# Editing an antibody against 4a-hydroxytetrahydrobiopterin dehydratase

The target is a bacterial 4a-hydroxytetrahydrobiopterin dehydratase: MSKTIHCVGCEGGIEALPESEIQARIAQYPDWRYDAGKRRLTKTIEFKGFLKTMSFVNAVAWMANREMHHPDLEVSFNRCIVHFQTHAVDGVTENDFICVEKVEALLD

The starting antibody Fv, numbered sequentially along each chain: VH: EVKLEESGGGLVQPGRSMKLSCVASGFLLFPRKMNWVRQSPEKGLEWIAQIGPDFLNGETYYSDSVKGRFTISRDDSKSSVYLQMKNLRSEDMGIYYCTWRYSGLANWGQGTSVTVSS VL: DVVMTQTPLSLPVSLGDQASISCRSSQSLVAKNGKTYLHWYLQKPGQSPKLLIHRVSKRASGVPDRFSGSGSGTDFTLKISRVEAEDLGVYFCSQRLKGRHTFGGGTKLELK

Modelled complex:
């Protein structure tokens, strides 16, 4: 794997990405959207029942802990809404897109 | 350390059945797509089957060469993946690897040998 | 199925040489998401295959930067800038455009 496939901390100057870059990159990820008002990337995923939903939630939790970069999750019986943003810089960073890629890998 | 260990190979007569096992340690099996790949001098590397995680409904996929004869399954509580092989033919001979799919096939076991001979 | 064709079948080298291995697919490997699902594997003698490069040019963890991948569409190349003894073995390219993997026939990198 390349050096850029893992999230990094704010050390070394992680910064919010400009909106033009966010818009260009989010186009590569169908069913992800950028919420400019909340400055976050969002995907809604549906599952066949609560146990399958929670299995996905646990997979995301495991990935997020390894990356030390965590989503906000909204979980219901058959749905999980995943939000990524970097609160320390009040915006979207490279870490958020790295984690988007890793969620897509779980689903691919 | 991440480890995939295949077992269950050996000598089998054509038309008979054999079940291979793969035990994972050092990483979580449940969220991963698991695969079997075989290698023979005649055909090289040949993908055989994939099984998905439960949140993707455990969907299975097979190469045309084994569809209808082979069944992939998993038991996440035992960190194990299986390949049930029925009606074995000489062209099924080779080394069978268990591997998981990231972007490509990331971790491979050491393989278990299957010899089909009368 | 997508047919993967590698050339050469055998590549004799001296240590320190640059090596170049070609892989061609029977159809474009660019998926709808714009990603190209072309991978390279190395199998050293007596070992199982190991992922070397994924998605054309991305080195797997622990792979030295003397390995580089390039190409697009249907034509792909793996280059080794300075061959070392540990690089000897058989190289395979593969595709998995629609979830079904197919492999090239292999290129044996060996000493002259």

All structures and binding outcomes here are computed predictions, not measurements.

## Heavy F55->V, light Y37->E and light R59->Q

Heavy F55 nestles against target F47, S55, F56, A59 and L106. Light Y37 grazes target D108, and light R59 grazes target M1 and S2. What happens when all three change?

Result: A large predicted loss. The candidate cannot be placed reliably on the target. Valine may be too small to replace the ring, but the three effects cannot be separated.

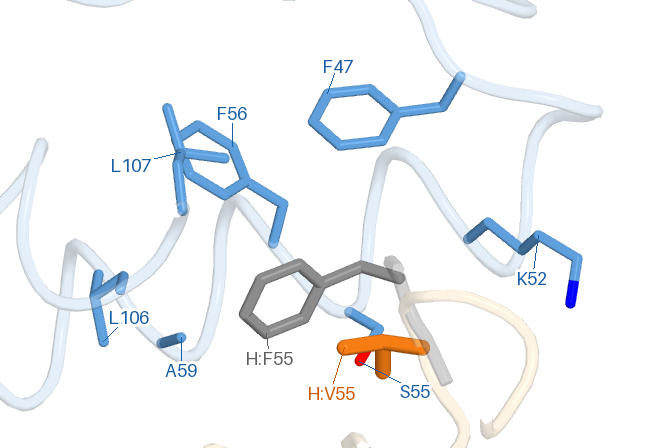
Heavy F55->V overlaid on the parent's pose, with the old side chain gray, the new one orange and target residues, including F47 and F56, blue. These views use one predicted model apiece and draw its polar contacts as dashes; the description keeps to bonds found in a majority of the models.

## Heavy L105->E

Heavy L105, in CDR-H3, has no stable partner on the target. What does glutamate do here?

Result: A predicted gain, making this the parent sequence. Heavy E105 forms a salt bridge with target R66, the likely source of the benefit. Heavy F55 and Y102 also add contacts, while heavy K33 and R101 lose hydrogen bonds to the target backbone.

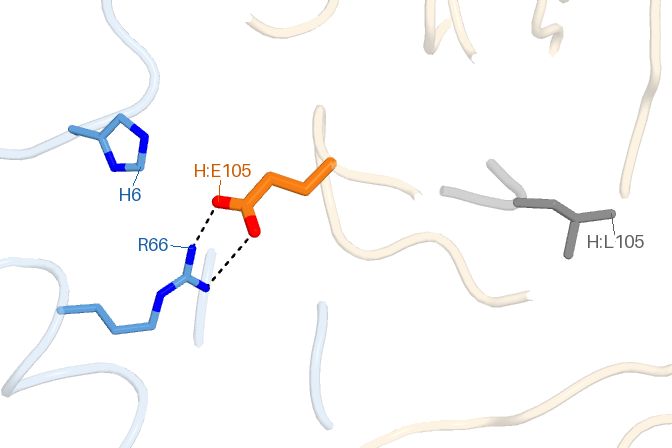
Heavy L105->E near target H6 and R66, with the old binder overlaid on the new pose.

## Heavy L56->F

Heavy L56, in CDR-H2, rests on target L107. How does an aromatic ring compare?

Result: The predicted loss is large. The ring still meets target L107, but neighboring heavy F55 loses target L106 and L107, suggesting that the extra bulk disturbs its fit.

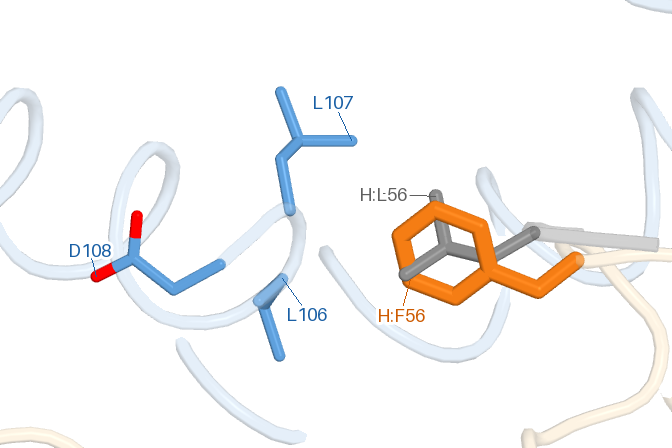
Heavy L56->F beside target L106, L107 and D108.

## Heavy F55->Y, heavy Y102->Q and light R96->F

Heavy F55 occupies a largely hydrophobic patch, heavy Y102 lies against target W62, K102, A105 and L106, and light R96 pairs with target D108. What follows from replacing them together?

Result: A predicted loss. Heavy Y55 keeps most of the packing, but heavy Q102 only brushes the target and light F96 gives up the salt bridge. Either of those lost interactions could matter.

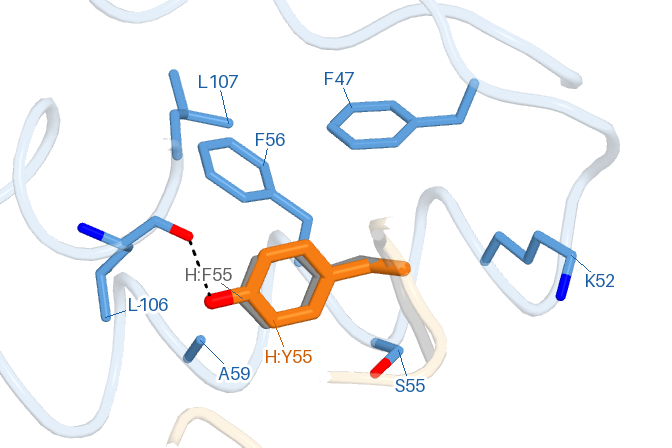
Heavy F55->Y among target F47, F56, A59 and L106.

## Heavy D54->L

Heavy D54, in CDR-H2, holds target K52 through a salt bridge and a backbone hydrogen bond. What if it becomes nonpolar?

Result: No clear predicted change. Leucine lies against target L51, K52 and S55, while heavy N57 gains a hydrogen bond to that lysine. The trade appears even and is not kept.

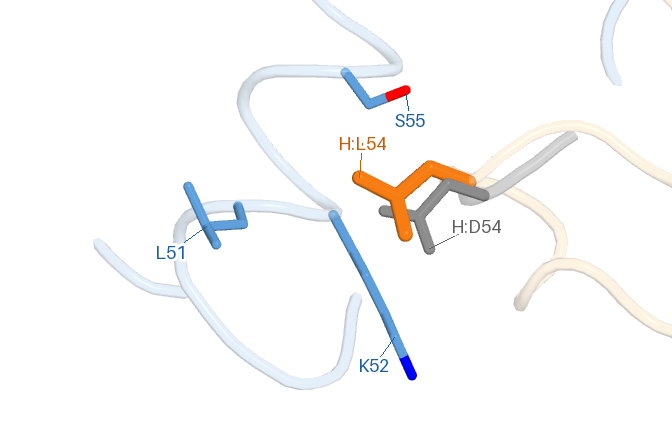
Heavy D54->L beside target L51, K52 and S55.

## Heavy P28 from L28->P, heavy D54->L and light K58->N

Heavy L28, in CDR-H1, touches target W62, heavy D54 pairs with target K52, and light K58 has no steady partner. How does this combination fare?

Result: It brings a predicted gain, and all three replacements enter the parent sequence. Heavy P28 still meets target W62, heavy L54 packs as before, and light N58 reaches target S2. Since heavy D54->L alone is neutral, the other replacements or the combination probably matter, perhaps through proline stiffening its loop.

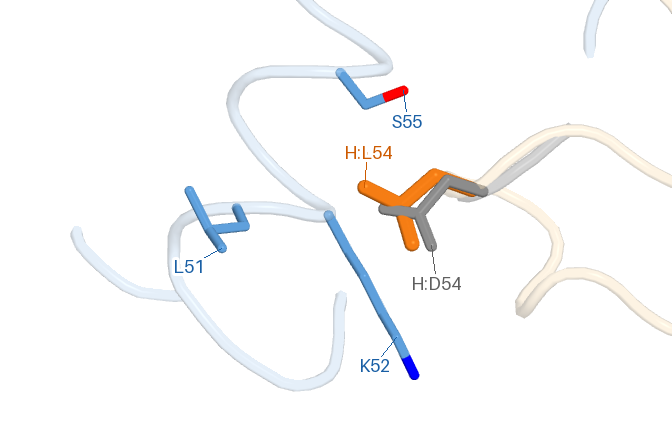
Heavy D54->L in this candidate, with target L51, K52 and S55.

## Heavy K33->A, heavy N57->D and light L29->I

Heavy K33 hydrogen-bonds to the backbone of target D108, and heavy N57 to target K52. Light L29 makes no lasting contact. What do these replacements change?

Result: The prediction stays about level, and the parent sequence stands. Heavy D57 forms salt bridges with target K48 and K52, heavy A33 loses contact, and light I29 remains uninvolved. Opposing effects may cancel, or each may be small.

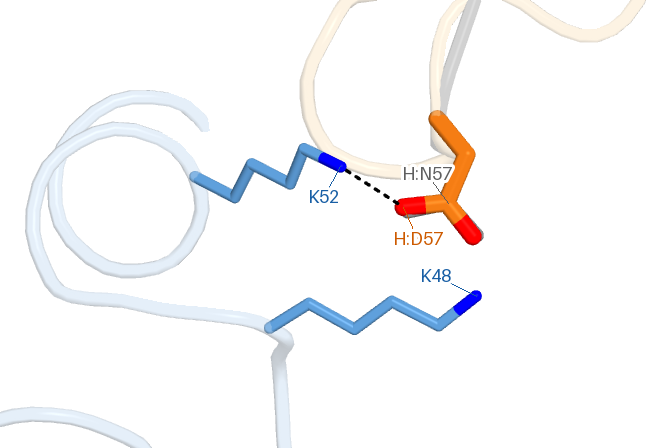
Heavy N57->D with target K48 and K52.

## Heavy N57->D

Heavy N57 hydrogen-bonds to target K52. What does aspartate do by itself?

Result: Neither a predicted gain nor a loss, so it is set aside. Both salt bridges form again, but heavy L54 loses target L51. Exposed charge pairs compete with water and may add little here.

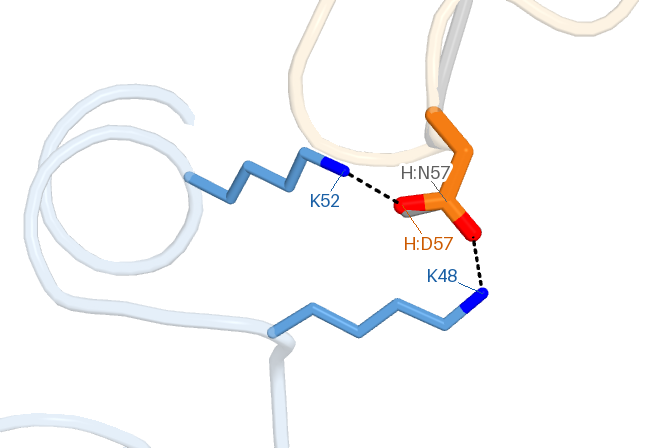
The lone heavy N57->D replacement near target K48 and K52.

## Heavy P28->L, heavy P31->Y and light N58->T

Heavy P28 and P31 sit against target W62 and A59, respectively, and light N58 against target S2. What comes of exchanging both prolines and the asparagine?

Result: A large predicted loss. Heavy Y31 adds packing and a hydrogen bond with target W62, but heavy L28 and light T58 lose steady contact. Removing both prolines may alter the shape of CDR-H1.

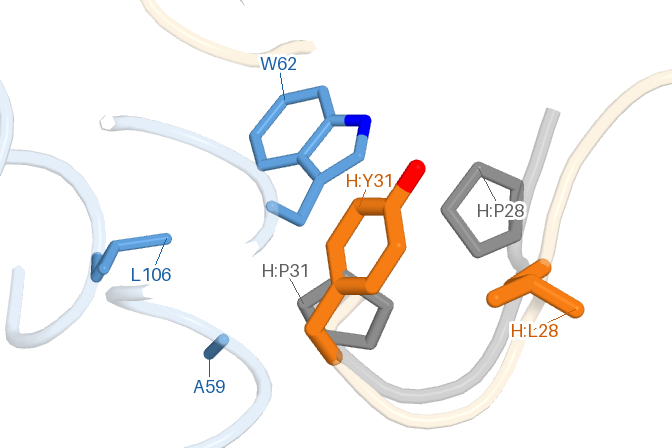
Heavy P31->Y and P28->L near target A59, W62 and L106.

## Heavy S103->D

Heavy S103, in CDR-H3, only skims target K102. How does a negative charge fare beside that lysine?

Result: The prediction is essentially unchanged, and serine stays. Aspartate pairs with target K102 but also approaches target E101, so repulsion probably offsets attraction.

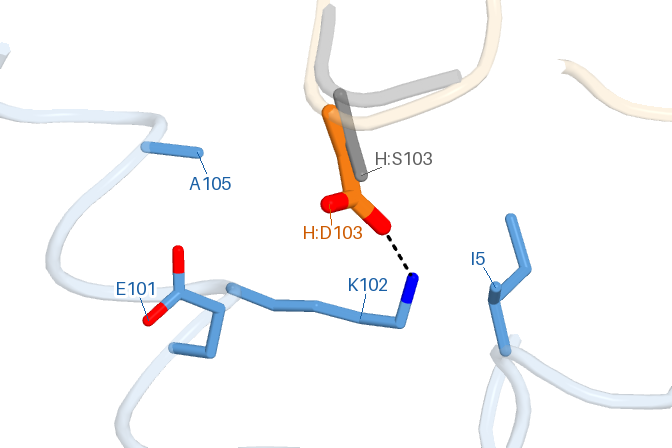
Heavy S103->D beside target E101 and K102.

## Heavy P28->I

Heavy P28 leans on target W62. How does a branched hydrophobic residue compare?

Result: This candidate shows a predicted loss. Isoleucine touches the same tryptophan, so contacts do not explain it. Proline's constraint on the backbone may be what counts.

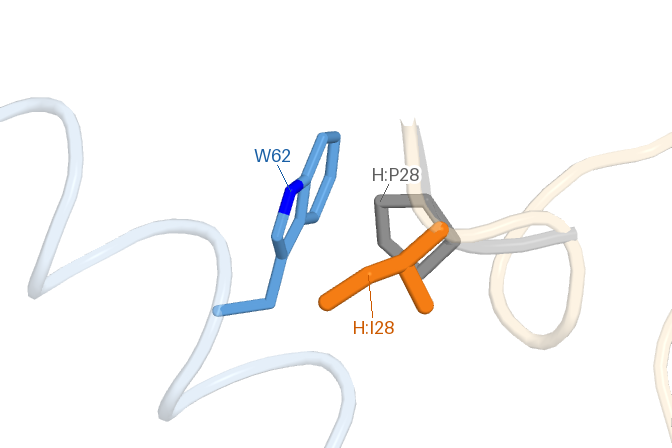
Heavy P28->I against target W62.

## Light R59->K

Light R59, in CDR-L2, hydrogen-bonds to the backbone of target S2. Does the kind of positive side chain matter?

Result: No appreciable predicted change, and arginine is retained. Lysine makes no steady contact, suggesting that this hydrogen bond contributes little.

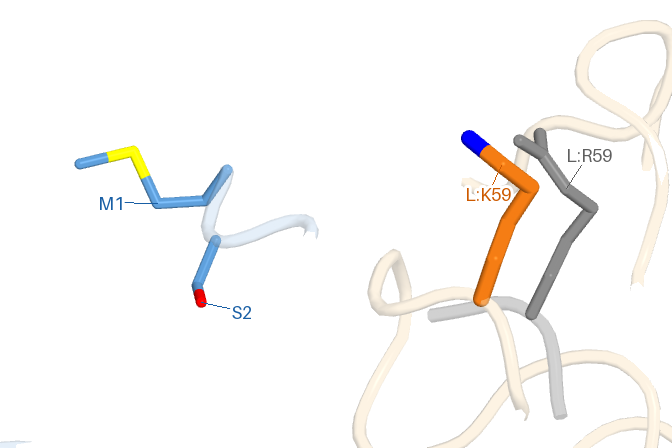
Light R59->K near target M1 and S2.

## Heavy R32->S

Heavy R32, in CDR-H1, rests on target W62 but lies near the positive charge of target R66. What does a small, neutral residue do?

Result: The prediction holds about even, leaving the parent sequence in place. Serine removes both the repulsion and the packing, which may balance out.

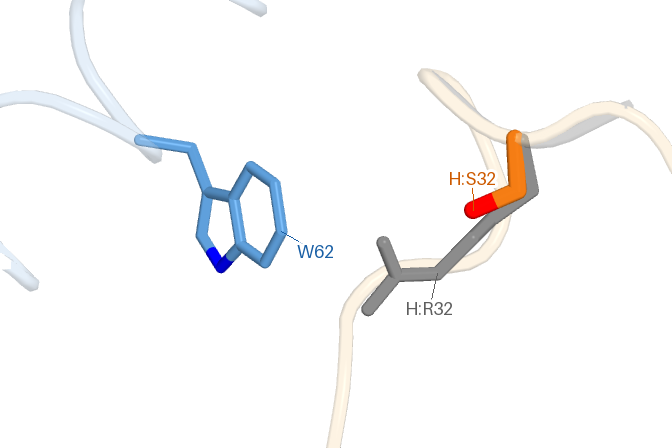
Heavy R32->S beside target W62.

## Heavy P28->Y, heavy P31->G and heavy Y102->F

The two prolines touch target W62 and A59, while heavy Y102 supplements its packing with a hydrogen bond to the backbone of target K102. What if all three are replaced?

Result: A large predicted loss follows. Heavy Y28 loses contact and heavy G31 hardly reaches the target, while heavy F102 keeps the packing without the hydrogen bond. A loosened CDR-H1 is a plausible cause, though not an isolated one.

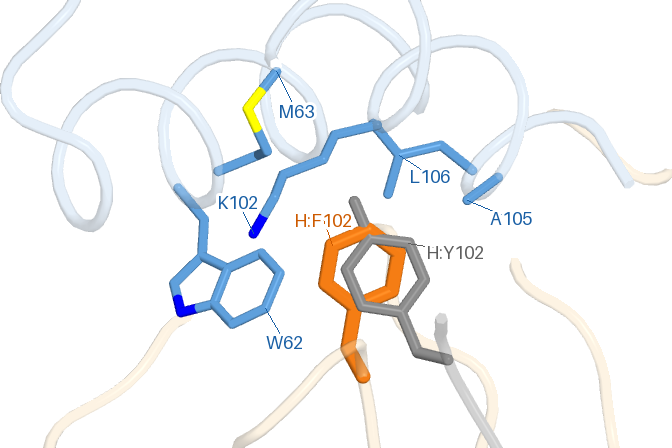
Heavy Y102->F among target W62, K102, A105 and L106.

## Heavy F55->V, heavy G104->S and light R59->K

Heavy F55 packs broadly around target F47, F56 and L106, heavy G104 grazes target T4, and light R59 bonds to target S2. How does this trio fare?

Result: A large predicted loss, with no dependable model of the complex. Light R59->K is neutral alone, and both candidates carrying heavy V55 lack a reliable pose. That points toward valine, although heavy S104 could contribute.

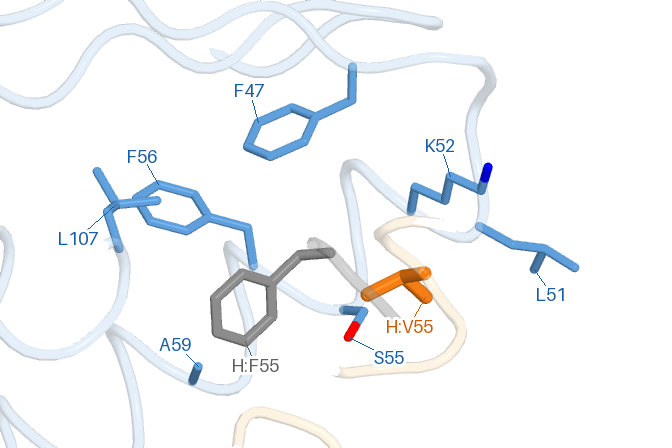
Heavy F55->V overlaid on the parent's pose, near target F47, F56 and L107.

## Light S57->D

The backbone of light S57, in CDR-L2, hydrogen-bonds to target S2. What does an acidic side chain change?

Result: Little moves in the predicted outcome, and the replacement is dropped. Aspartate instead touches target M1 and bonds to its backbone, apparently an equivalent arrangement.

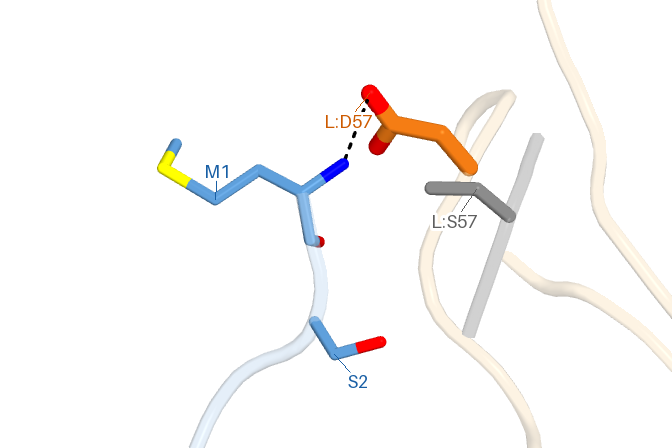
Light S57->D beside target M1 and S2.

## Heavy R32->F, heavy Y102->F and light R55->K

Heavy R32 and Y102 both meet target W62, and light R55 forms a salt bridge with target E101. What do two phenylalanines and a lysine bring?

Result: A predicted tie, so none is carried forward. Heavy F32 adds target L106, heavy F102 adds target M63 but lacks the hydrogen bond, and light K55 keeps the salt bridge. The tyrosine hydroxyl seems dispensable in this combination.

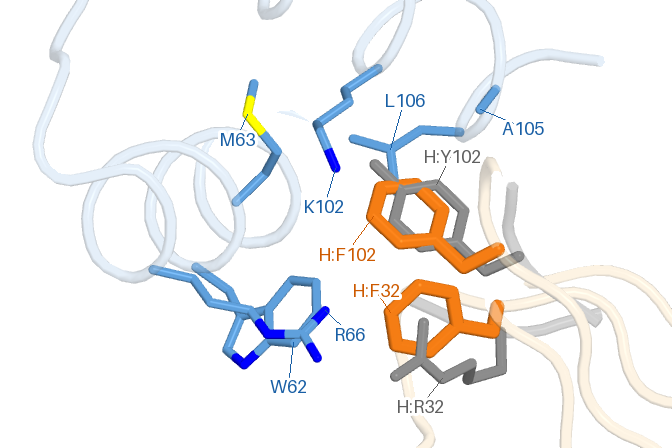
Heavy Y102->F and R32->F around target W62, M63, R66 and L106.

## Heavy R32->L

Heavy R32 contacts target W62, with its charge close to target R66. How does leucine fare here?

Result: A predicted gain, and the replacement is kept. Leucine only brushes target W62, while light R96 gains packing against target D108. Relief of repulsion may help, but serine and phenylalanine also remove the charge in candidates without a gain. The contacts do not fully explain leucine's advantage.

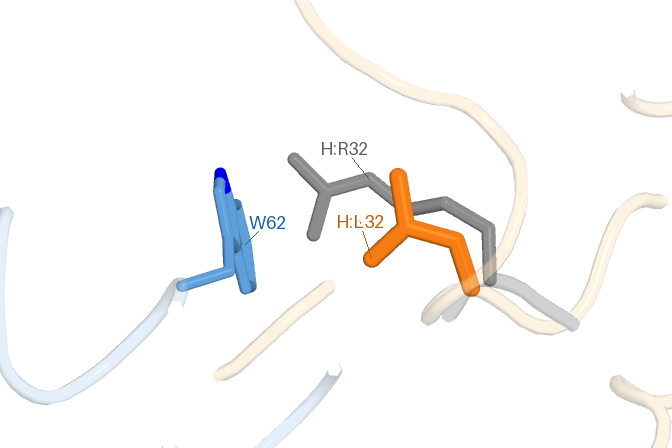
Heavy R32->L next to target W62.

## What this target wants from a binder

The best design carries heavy L28->P, R32->L, D54->L and L105->E, plus light K58->N. It shows a large predicted gain over the start, with a confidently modelled interface.

Its sequence: VH: EVKLEESGGGLVQPGRSMKLSCVASGFPLFPLKMNWVRQSPEKGLEWIAQIGPLFLNGETYYSDSVKGRFTISRDDSKSSVYLQMKNLRSEDMGIYYCTWRYSGEANWGQGTSVTVSS VL: DVVMTQTPLSLPVSLGDQASISCRSSQSLVAKNGKTYLHWYLQKPGQSPKLLIHRVSNRASGVPDRFSGSGSGTDFTLKISRVEAEDLGVYFCSQRLKGRHTFGGGTKLELK

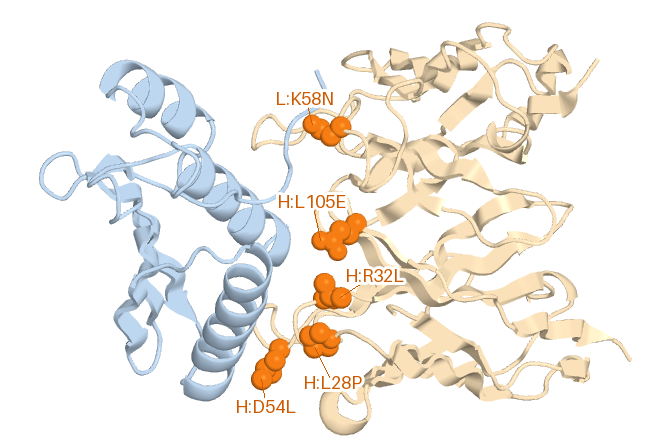
The final complex, with the target pale blue, the binder pale orange and side chains that differ from the start as orange spheres.

The predictions favor aromatic packing against the target's helices: heavy F55 on the patch around target F56, A59 and L106, and a ring at heavy position 102 against target W62 and A105. In CDR-H1, they favor proline at heavy position 28, leucine at 32 and, less certainly, proline at 31.

Around this core, they favor glutamate at heavy position 105, facing target R66. The best design also keeps light K35 and R55 paired with target E101, and heavy K33 and light Y37 hydrogen-bonded to target D108.

They argue against phenylalanine at heavy position 56 and, from combined replacements only, against shrinking heavy F55 or removing both CDR-H1 prolines. Extra salt bridges are not automatically useful: aspartate at heavy position 57 or 103 pairs with target lysines without a predicted gain.